Editing a minibinder against phage protein GP46

The target is phage protein GP46 from Methyloversatilis.

Target sequence: MQPRIDPATGQYDGTRIGHLGNAVWLRIMTPLGSWWARPDVGSRLHELQRQKSLPRVASLAEQYARQALADLVSSGRAQSVAATATLNAGRLDLNVTVIDGTGRAWSYPFTQVLH

Starting binder sequence: SDPFAGAKTPEELIMAMMRNAKKKASSPEERVRVFREQYEEQMKKNLSPEFRAILSDLFNELVQ

Co-folded model of the target and the binder:
Amino acid sequence: MQPRIDPATGQYDGTRIGHLGNAVWLRIMTPLGSWWARPDVGSRLHELQRQKSLPRVASLAEQYARQALADLVSSGRAQSVAATATLNAGRLDLNVTVIDGTGRAWSYPFTQVLH
Amino acid sequence: SDPFAGAKTPEELIMAMMRNAKKKASSPEERVRVFREQYEEQMKKNLSPEFRAILSDLFNELVQ
């Protein structure tokens, strides 16, 4: 369960990353359907790019983020996932919280997730 | 020249590689082949251990 570079120690051990940050990042930032080898990977967040002024854009972003991360839960890699989005002055920020398979909580921020 | 020269992070690089493979090949099988070849070329470079580890993890999420 040790990360490849542990942020607390800076050590590199050559094993799997000990948290799901890269898996979360890919699912959030990859447009759904754009990865041809696994078209189910990714999110619909890019669909909100021209819709940032919609009154429900934050709740849609939360929904799309949860949908993008669902396979982490169904596969057992995570016990749960949660997403919180805030819209402030036209900037949409997203925070993803993951309870991993060992029960440890992780927080992954995405600032300006929609440009 | 290097189509990836502007990528400063492993995140930027993996996305640039996905885009480049899509440009270079039309079939999904060829796109995966191009993507893997590009990854292998990047891993031959003198990358920091942190950059290398993140890039490897991202690659494995996409092809594993």

Every structure and outcome described here is a computational prediction rather than a measurement.

Problem. A mutant of the starting binder carries Glu50→Arg and Glu61→Gln, both in helix 3. Glu50 only grazes the target's Ile5. Glu61 lies against the target's Ala23 and Leu26, forms salt bridges with Arg27 and Arg77, and makes a backbone hydrogen bond with Arg38. How does the mutant fare?

Solution. It is predicted to bind far worse. The binder shifts, and Gln61 keeps the packing but loses the salt bridges and the hydrogen bond, while Arg50 merely brushes the target. Removing a negative charge beside two arginines is the likely cost, though the edits are not separated.

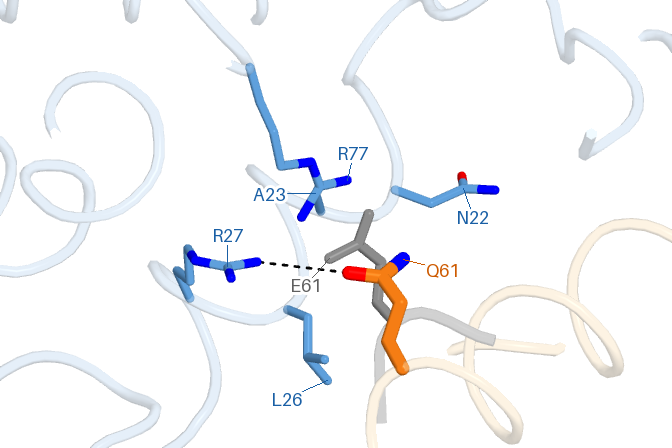
Glu61→Gln is shown with the target's Asn22, Ala23, Leu26, Arg27 and Arg77, with the old side chain gray, the new one orange and target residues blue. In every panel, a dashed line is a polar contact in that particular model; the description keeps to bonds found in a majority of the models.

Problem. The binder's Glu11, in helix 1, rests on the target's Trp25, and its Val32, in helix 2, rests on the target's Trp36. What follows from Glu11→Thr with Val32→Arg?

Solution. Computed binding is about level, and the starting design stays. In a shifted pose, Thr11 meets the target's Ile5, Gly10 and Trp25, and Arg32 still meets Trp36. The binder's Met15 trades its usual partners for the target's Trp35, so gains and losses may cancel.

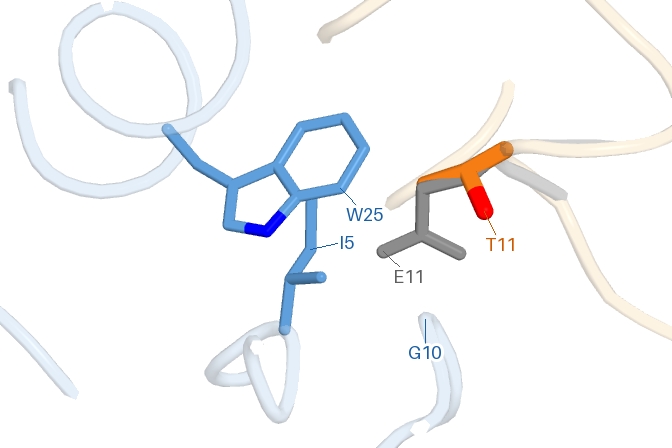
Glu11→Thr is shown with the target's Ile5, Gly10 and Trp25, the old binder overlaid on the new pose.

Problem. Glu11→Trp is paired with Ala53→Met. Glu11 contacts the target's Trp25, while Ala53, in helix 3, skims the target's Ile17. What do the larger side chains do?

Solution. They are predicted to impair binding. Trp11 spreads over the target's Trp25, Leu26, Met29 and Thr30, and Met53 makes only glancing contact. The binder moves, and its Met15 loses Trp25, Met29 and Thr30. The new ring may simply displace a side chain that already suits this patch.

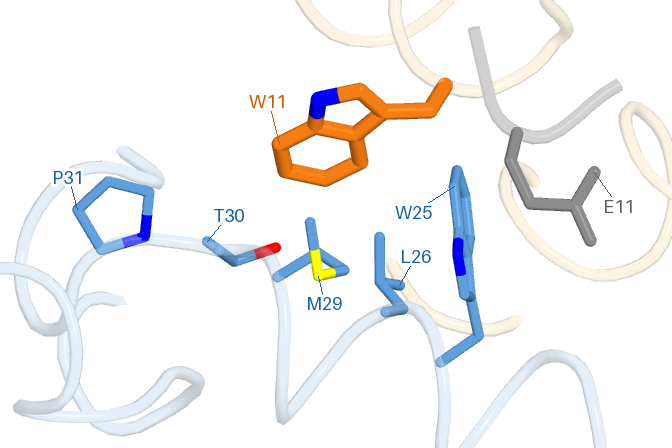
Glu11→Trp is shown with the target's Trp25, Leu26, Met29, Thr30 and Pro31.

Problem. The binder's Ile14, in helix 1, lightly touches the target's Trp25, and its Phe35, in helix 2, sits against the target's Trp35. How does Ile14→Val with Phe35→Tyr compare?

Solution. This mutant is inferior by the score. Val14 has no lasting target contact, while Tyr35 stays on Trp35. The binder's Met15 also loses the target's Thr30, and its Leu58 loses Leu26. Either the smaller side chain or the added hydroxyl could be disturbing the packing.

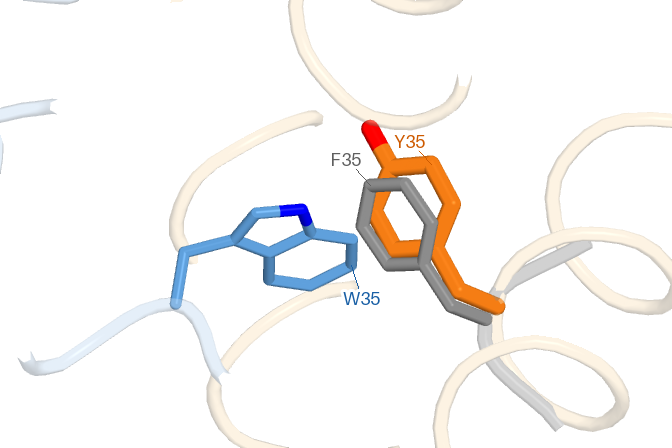
Phe35→Tyr is shown with the target's Trp35.

Problem. The binder's Pro28, near the start of helix 2, just reaches the target's Trp36. What is the effect of Pro28→Gln alone?

Solution. Computed binding goes down. Gln28 makes fuller contact with Trp36, so the contacts do not explain the result. Proline often suits the first turn of a helix, and its rigidity may be missed.

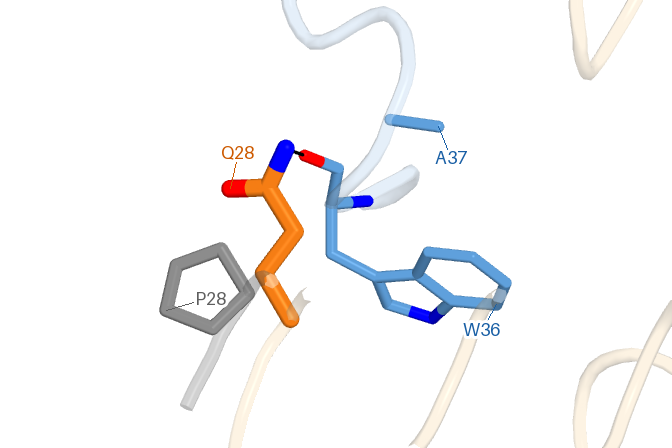
Pro28→Gln is shown with the target's Trp36 and Ala37.

Problem. In binder helix 1, Met15 nestles among the target's Trp25, Met29 and Thr30, and Lys22 lies along the target's Trp36. What happens with Met15→Arg and Lys22→Arg?

Solution. The pair is predicted to destabilize the complex. The pose changes, and Arg15 gives up the packing for a hydrogen bond to the backbone of the target's Met29, while Arg22 remains on Trp36. A charged group is probably a poor substitute on this largely nonpolar patch, although position 22 may contribute.

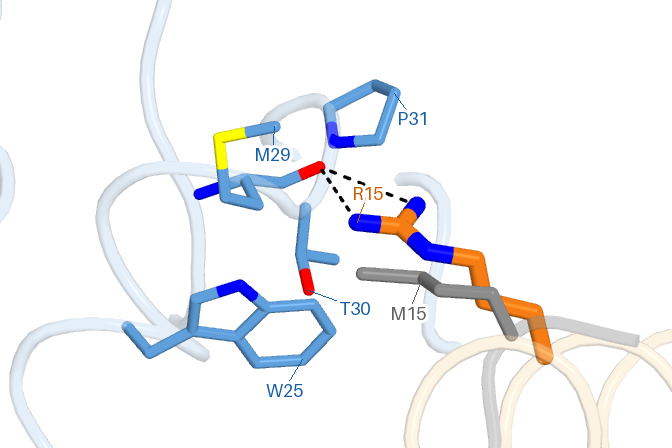
Met15→Arg is shown with the target's Trp25, Met29, Thr30 and Pro31.

Problem. Met15→Val comes with Arg52→Trp in helix 3. Met15 covers the target's Trp25, Met29 and Thr30, whereas Arg52 has no persistent target contact. What is the result?

Solution. Predicted binding is far worse, and the binder cannot be placed reliably, so no new contacts can be read. Valine may be too short for the methionine's role, but the tryptophan could share the blame.

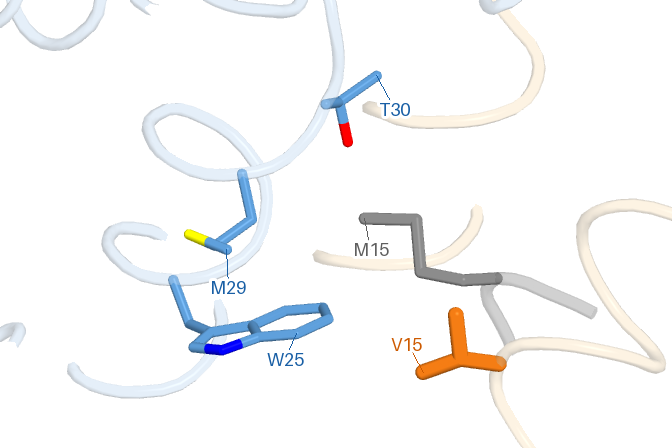
Met15→Val is shown with the target's Trp25, Met29 and Thr30, the mutant overlaid on the earlier design's pose.

Problem. Glu11→Gln swaps an acid for an amide of similar size where the binder meets the target's Trp25. Does it matter?

Solution. The edit is predicted to improve binding, and this mutant becomes the best design so far. Gln11 rests on the same Trp25, so no new contact accounts for the gain. A neutral side chain may be easier to shield from water beside the ring. Neutrality is no guarantee, since the threonine and tryptophan mutants, each with a second edit and a shifted pose, bring no gain.

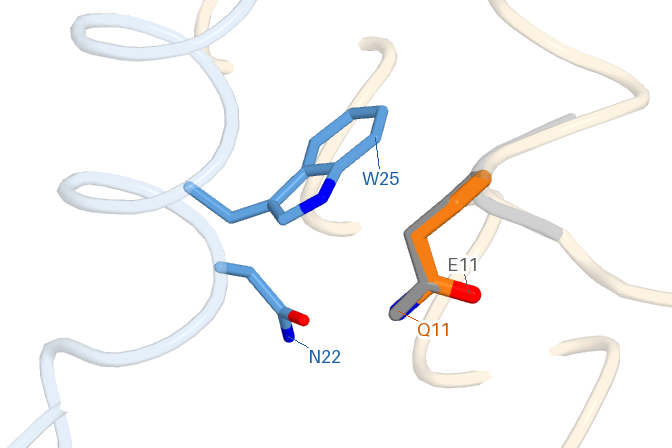
Glu11→Gln is shown with the target's Asn22 and Trp25.

Problem. With Gln11 in place, Ala21→Leu and Lys22→Arg alter neighbors in binder helix 1 that both contact the target's Trp36. How does the complex respond?

Solution. Computed binding drops steeply, and no dependable pose emerges. Leucine may crowd Trp36 where alanine fits. Arg22 has appeared only in pairs, however, so its share is unknown.

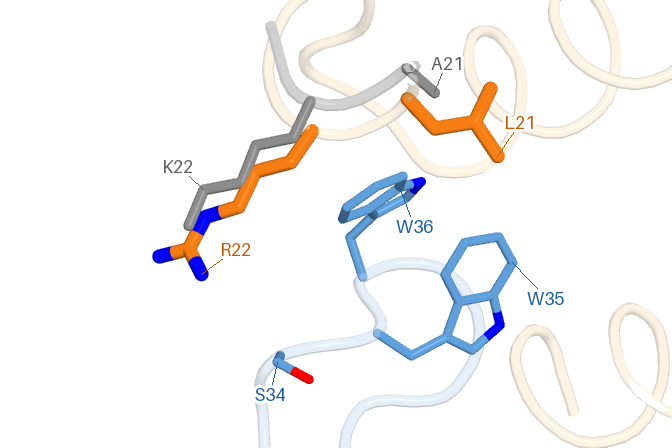
Ala21→Leu and Lys22→Arg are shown with the target's Ser34, Trp35 and Trp36, the mutant overlaid on the earlier design's pose.

Problem. Lys22→Gln is combined with Leu62→His. Lys22 lies on the target's Trp36. Leu62, near the end of helix 3, sits against the target's Leu26 and Trp35 and makes a backbone hydrogen bond with Trp35. What is predicted?

Solution. The mutant is far inferior by the score, and its position on the target is uncertain. A polar ring plausibly fits badly between two hydrophobic residues, though the edit at 22 may also hurt.

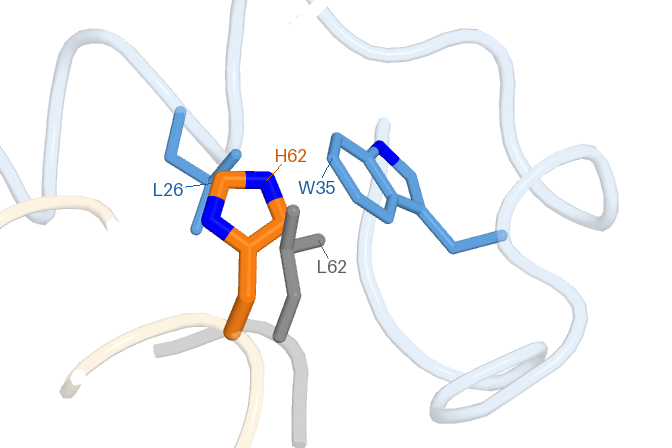
Leu62→His is shown with the target's Leu26 and Trp35.

Problem. In the best design so far, the binder's Ala21 contacts the target's Trp36, and its Val32 now contacts the target's Ala37. What comes of Ala21→Gly with Val32→Thr?

Solution. The mutant is superior by the score, and both edits are carried forward with Gln11. Gly21 has no regular target contact and Thr32 only brushes Trp36, so the contacts leave the gain unexplained. Extra room around Trp36 might help, which would fit the leucine mutant's result, but neither edit can be credited alone.

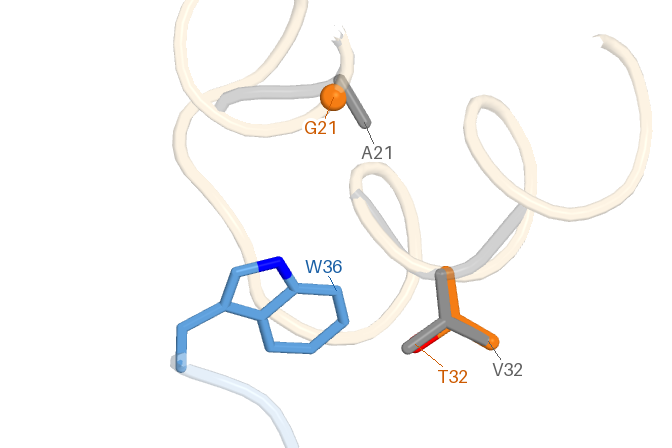
Ala21→Gly and Val32→Thr are shown with the target's Trp36, the old binder overlaid on the new pose.

Problem. Met15→Ile puts a branched hydrophobic side chain where the binder touches the target's Trp25, Met29 and Thr30. How does it compare with the best design so far?

Solution. It is predicted to bind worse. Ile15 retains only Trp25. Methionine's longer, flexible chain seems necessary to reach Met29 and Thr30 as well, so hydrophobicity alone appears insufficient.

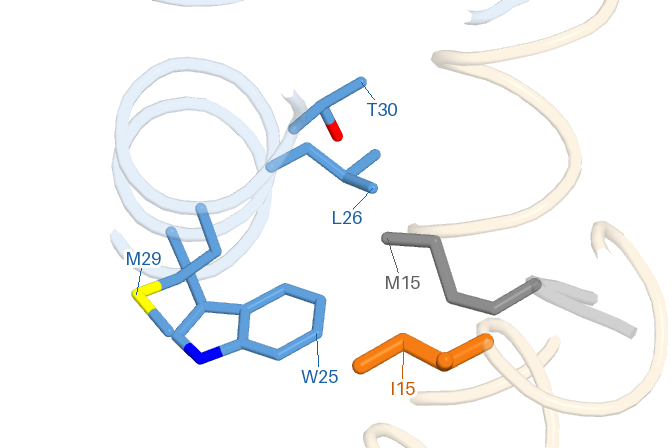
Met15→Ile is shown with the target's Trp25, Leu26, Met29 and Thr30.

Problem. Glu50→Asp and Leu62→Ser shorten two side chains in binder helix 3. Glu50 now grazes the target's Gln2 and Tyr12, while Leu62 holds the target's Leu26 and Trp35. What follows?

Solution. The edits are predicted to destabilize the complex severely, leaving no trustworthy pose. Serine is small and polar and probably cannot cover the surface that leucine does, but this mutant alone cannot apportion the loss.

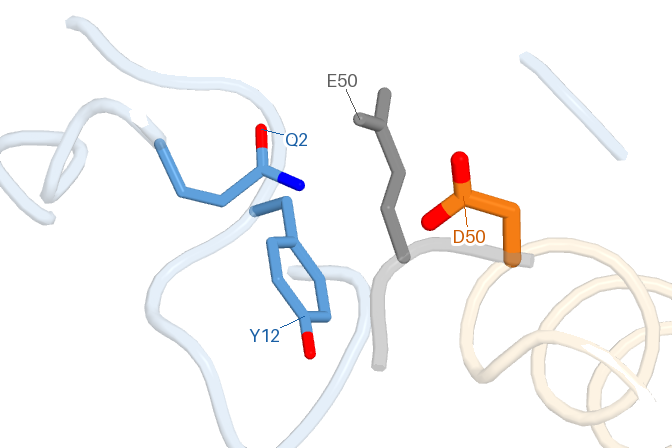
Glu50→Asp is shown with the target's Gln2 and Tyr12, the mutant overlaid on the earlier design's pose.

Problem. Met15→Asn places a short amide at the binder position facing the target's Trp25, Met29 and Thr30. What is its effect?

Solution. Computed binding goes down sharply. Asn15 keeps no stable contact, and the binder shifts. Its Leu58 loses the target's Trp25, and its Leu62 loses the hydrogen bond with Trp35. Lacking both reach and hydrophobicity, asparagine apparently unsettles more of the interface than isoleucine does.

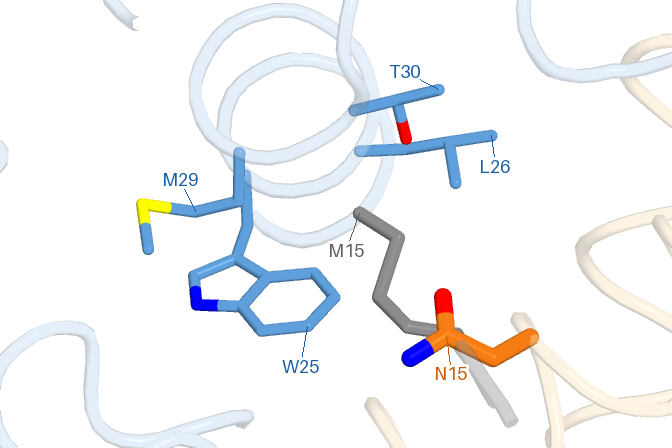
Met15→Asn is shown with the target's Trp25, Leu26, Met29 and Thr30.

Problem. The binder's Leu58, in helix 3, fits against the target's Asn22, Trp25 and Leu26. How does Leu58→Val fare?

Solution. This single edit is predicted to impair binding greatly. Val58 keeps Trp25 and Leu26 but loses Asn22, the pose moves, and the binder's Met15 slips off the target's Thr30. Leucine's length probably sets the spacing here, and valine is also less favorable in a helix.

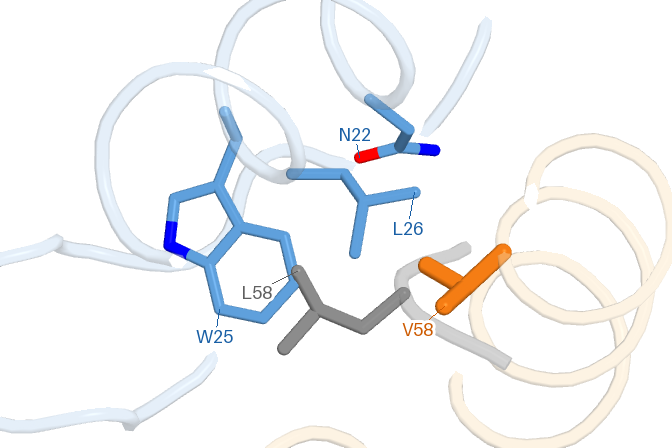
Leu58→Val is shown with the target's Asn22, Trp25 and Leu26.

Problem. The binder's Arg31, in helix 2, lies on the target's Trp36, and its Ala53 now sits against the target's Tyr12 and Ile17. What do Arg31→Tyr and Ala53→Leu do?

Solution. Together they are predicted to bind worse. Tyr31 touches the target's Trp35 as well as Trp36, and Leu53 keeps alanine's partners, so these contacts give no clear cause. The pose shifts, perhaps to accommodate the bulk of either edit.

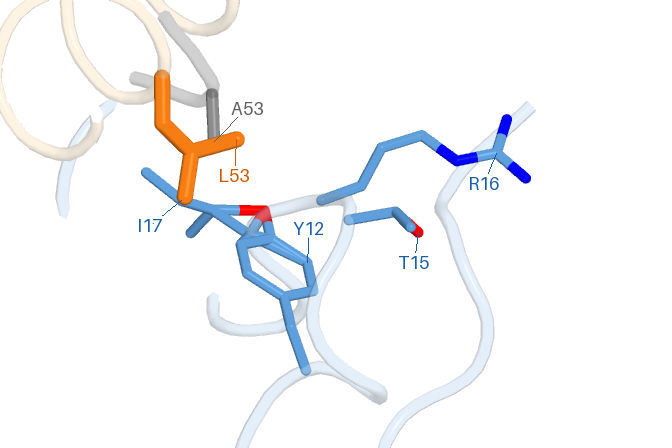
Ala53→Leu is shown with the target's Tyr12, Thr15, Arg16 and Ile17.

Problem. Glu50→Asp is now made alone, at the binder position that skims the target's Gln2 and Tyr12. What happens?

Solution. The mutant is inferior by the score. Asp50 no longer reaches the target consistently, and aspartate's weaker preference for helices may add to the cost. The loss is smaller than with Leu62→Ser included, which suggests that the serine does damage of its own.

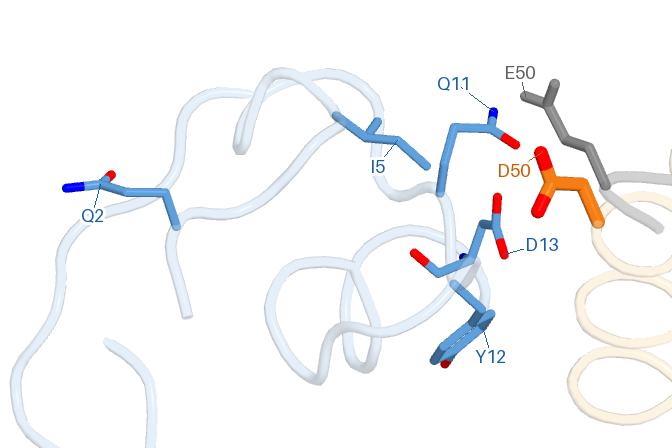
Glu50→Asp is shown with the target's Gln2, Ile5, Gln11, Tyr12 and Asp13.

The best design overall carries Glu11→Gln, Ala21→Gly and Val32→Thr. It is predicted to bind far better than the starting binder, and its interface is modelled with confidence.

Final binder sequence: SDPFAGAKTPQELIMAMMRNGKKKASSPEERTRVFREQYEEQMKKNLSPEFRAILSDLFNELVQ

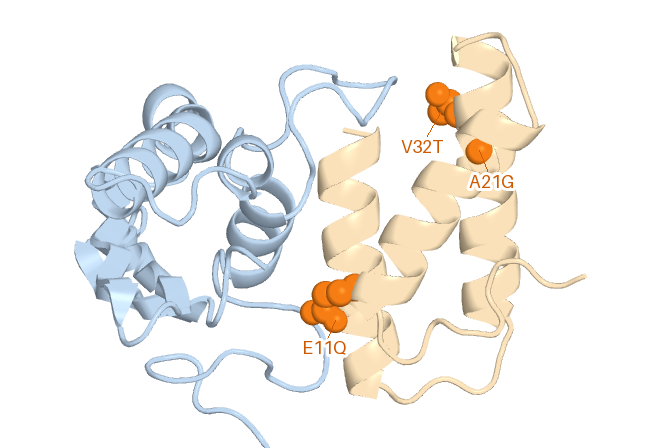
The whole final complex is shown with the target pale blue, the binder pale orange and the side chains that differ from the start as orange spheres.

The predictions favor a binder that covers the target's Trp25, Leu26, Met29 and Trp35 with well-fitted hydrophobic side chains. On the binder, that means long, flexible methionine at 15 and leucine at 58 and 62, with Met18 and Phe35 also against the target's Trp35. Neutral glutamine is preferred to glutamate at 11. Among polar contacts, the binder's Glu61 pairs with the target's Arg27 and Arg77 and appears worth keeping charged, while its Asp57, never edited, hydrogen-bonds to the target's Asn22.

Around the target's Trp36, the predictions favor the binder's Gly21 and Thr32 as a pair, with Pro28 and Arg31 retained. Near the target's Tyr12, they favor keeping the binder's Glu50 and small Ala53. They disfavor shorter or polar replacements at binder positions 15 and 62, shortening at 58, and bulk added at the edges, where extra contacts repeatedly come with worse computed binding.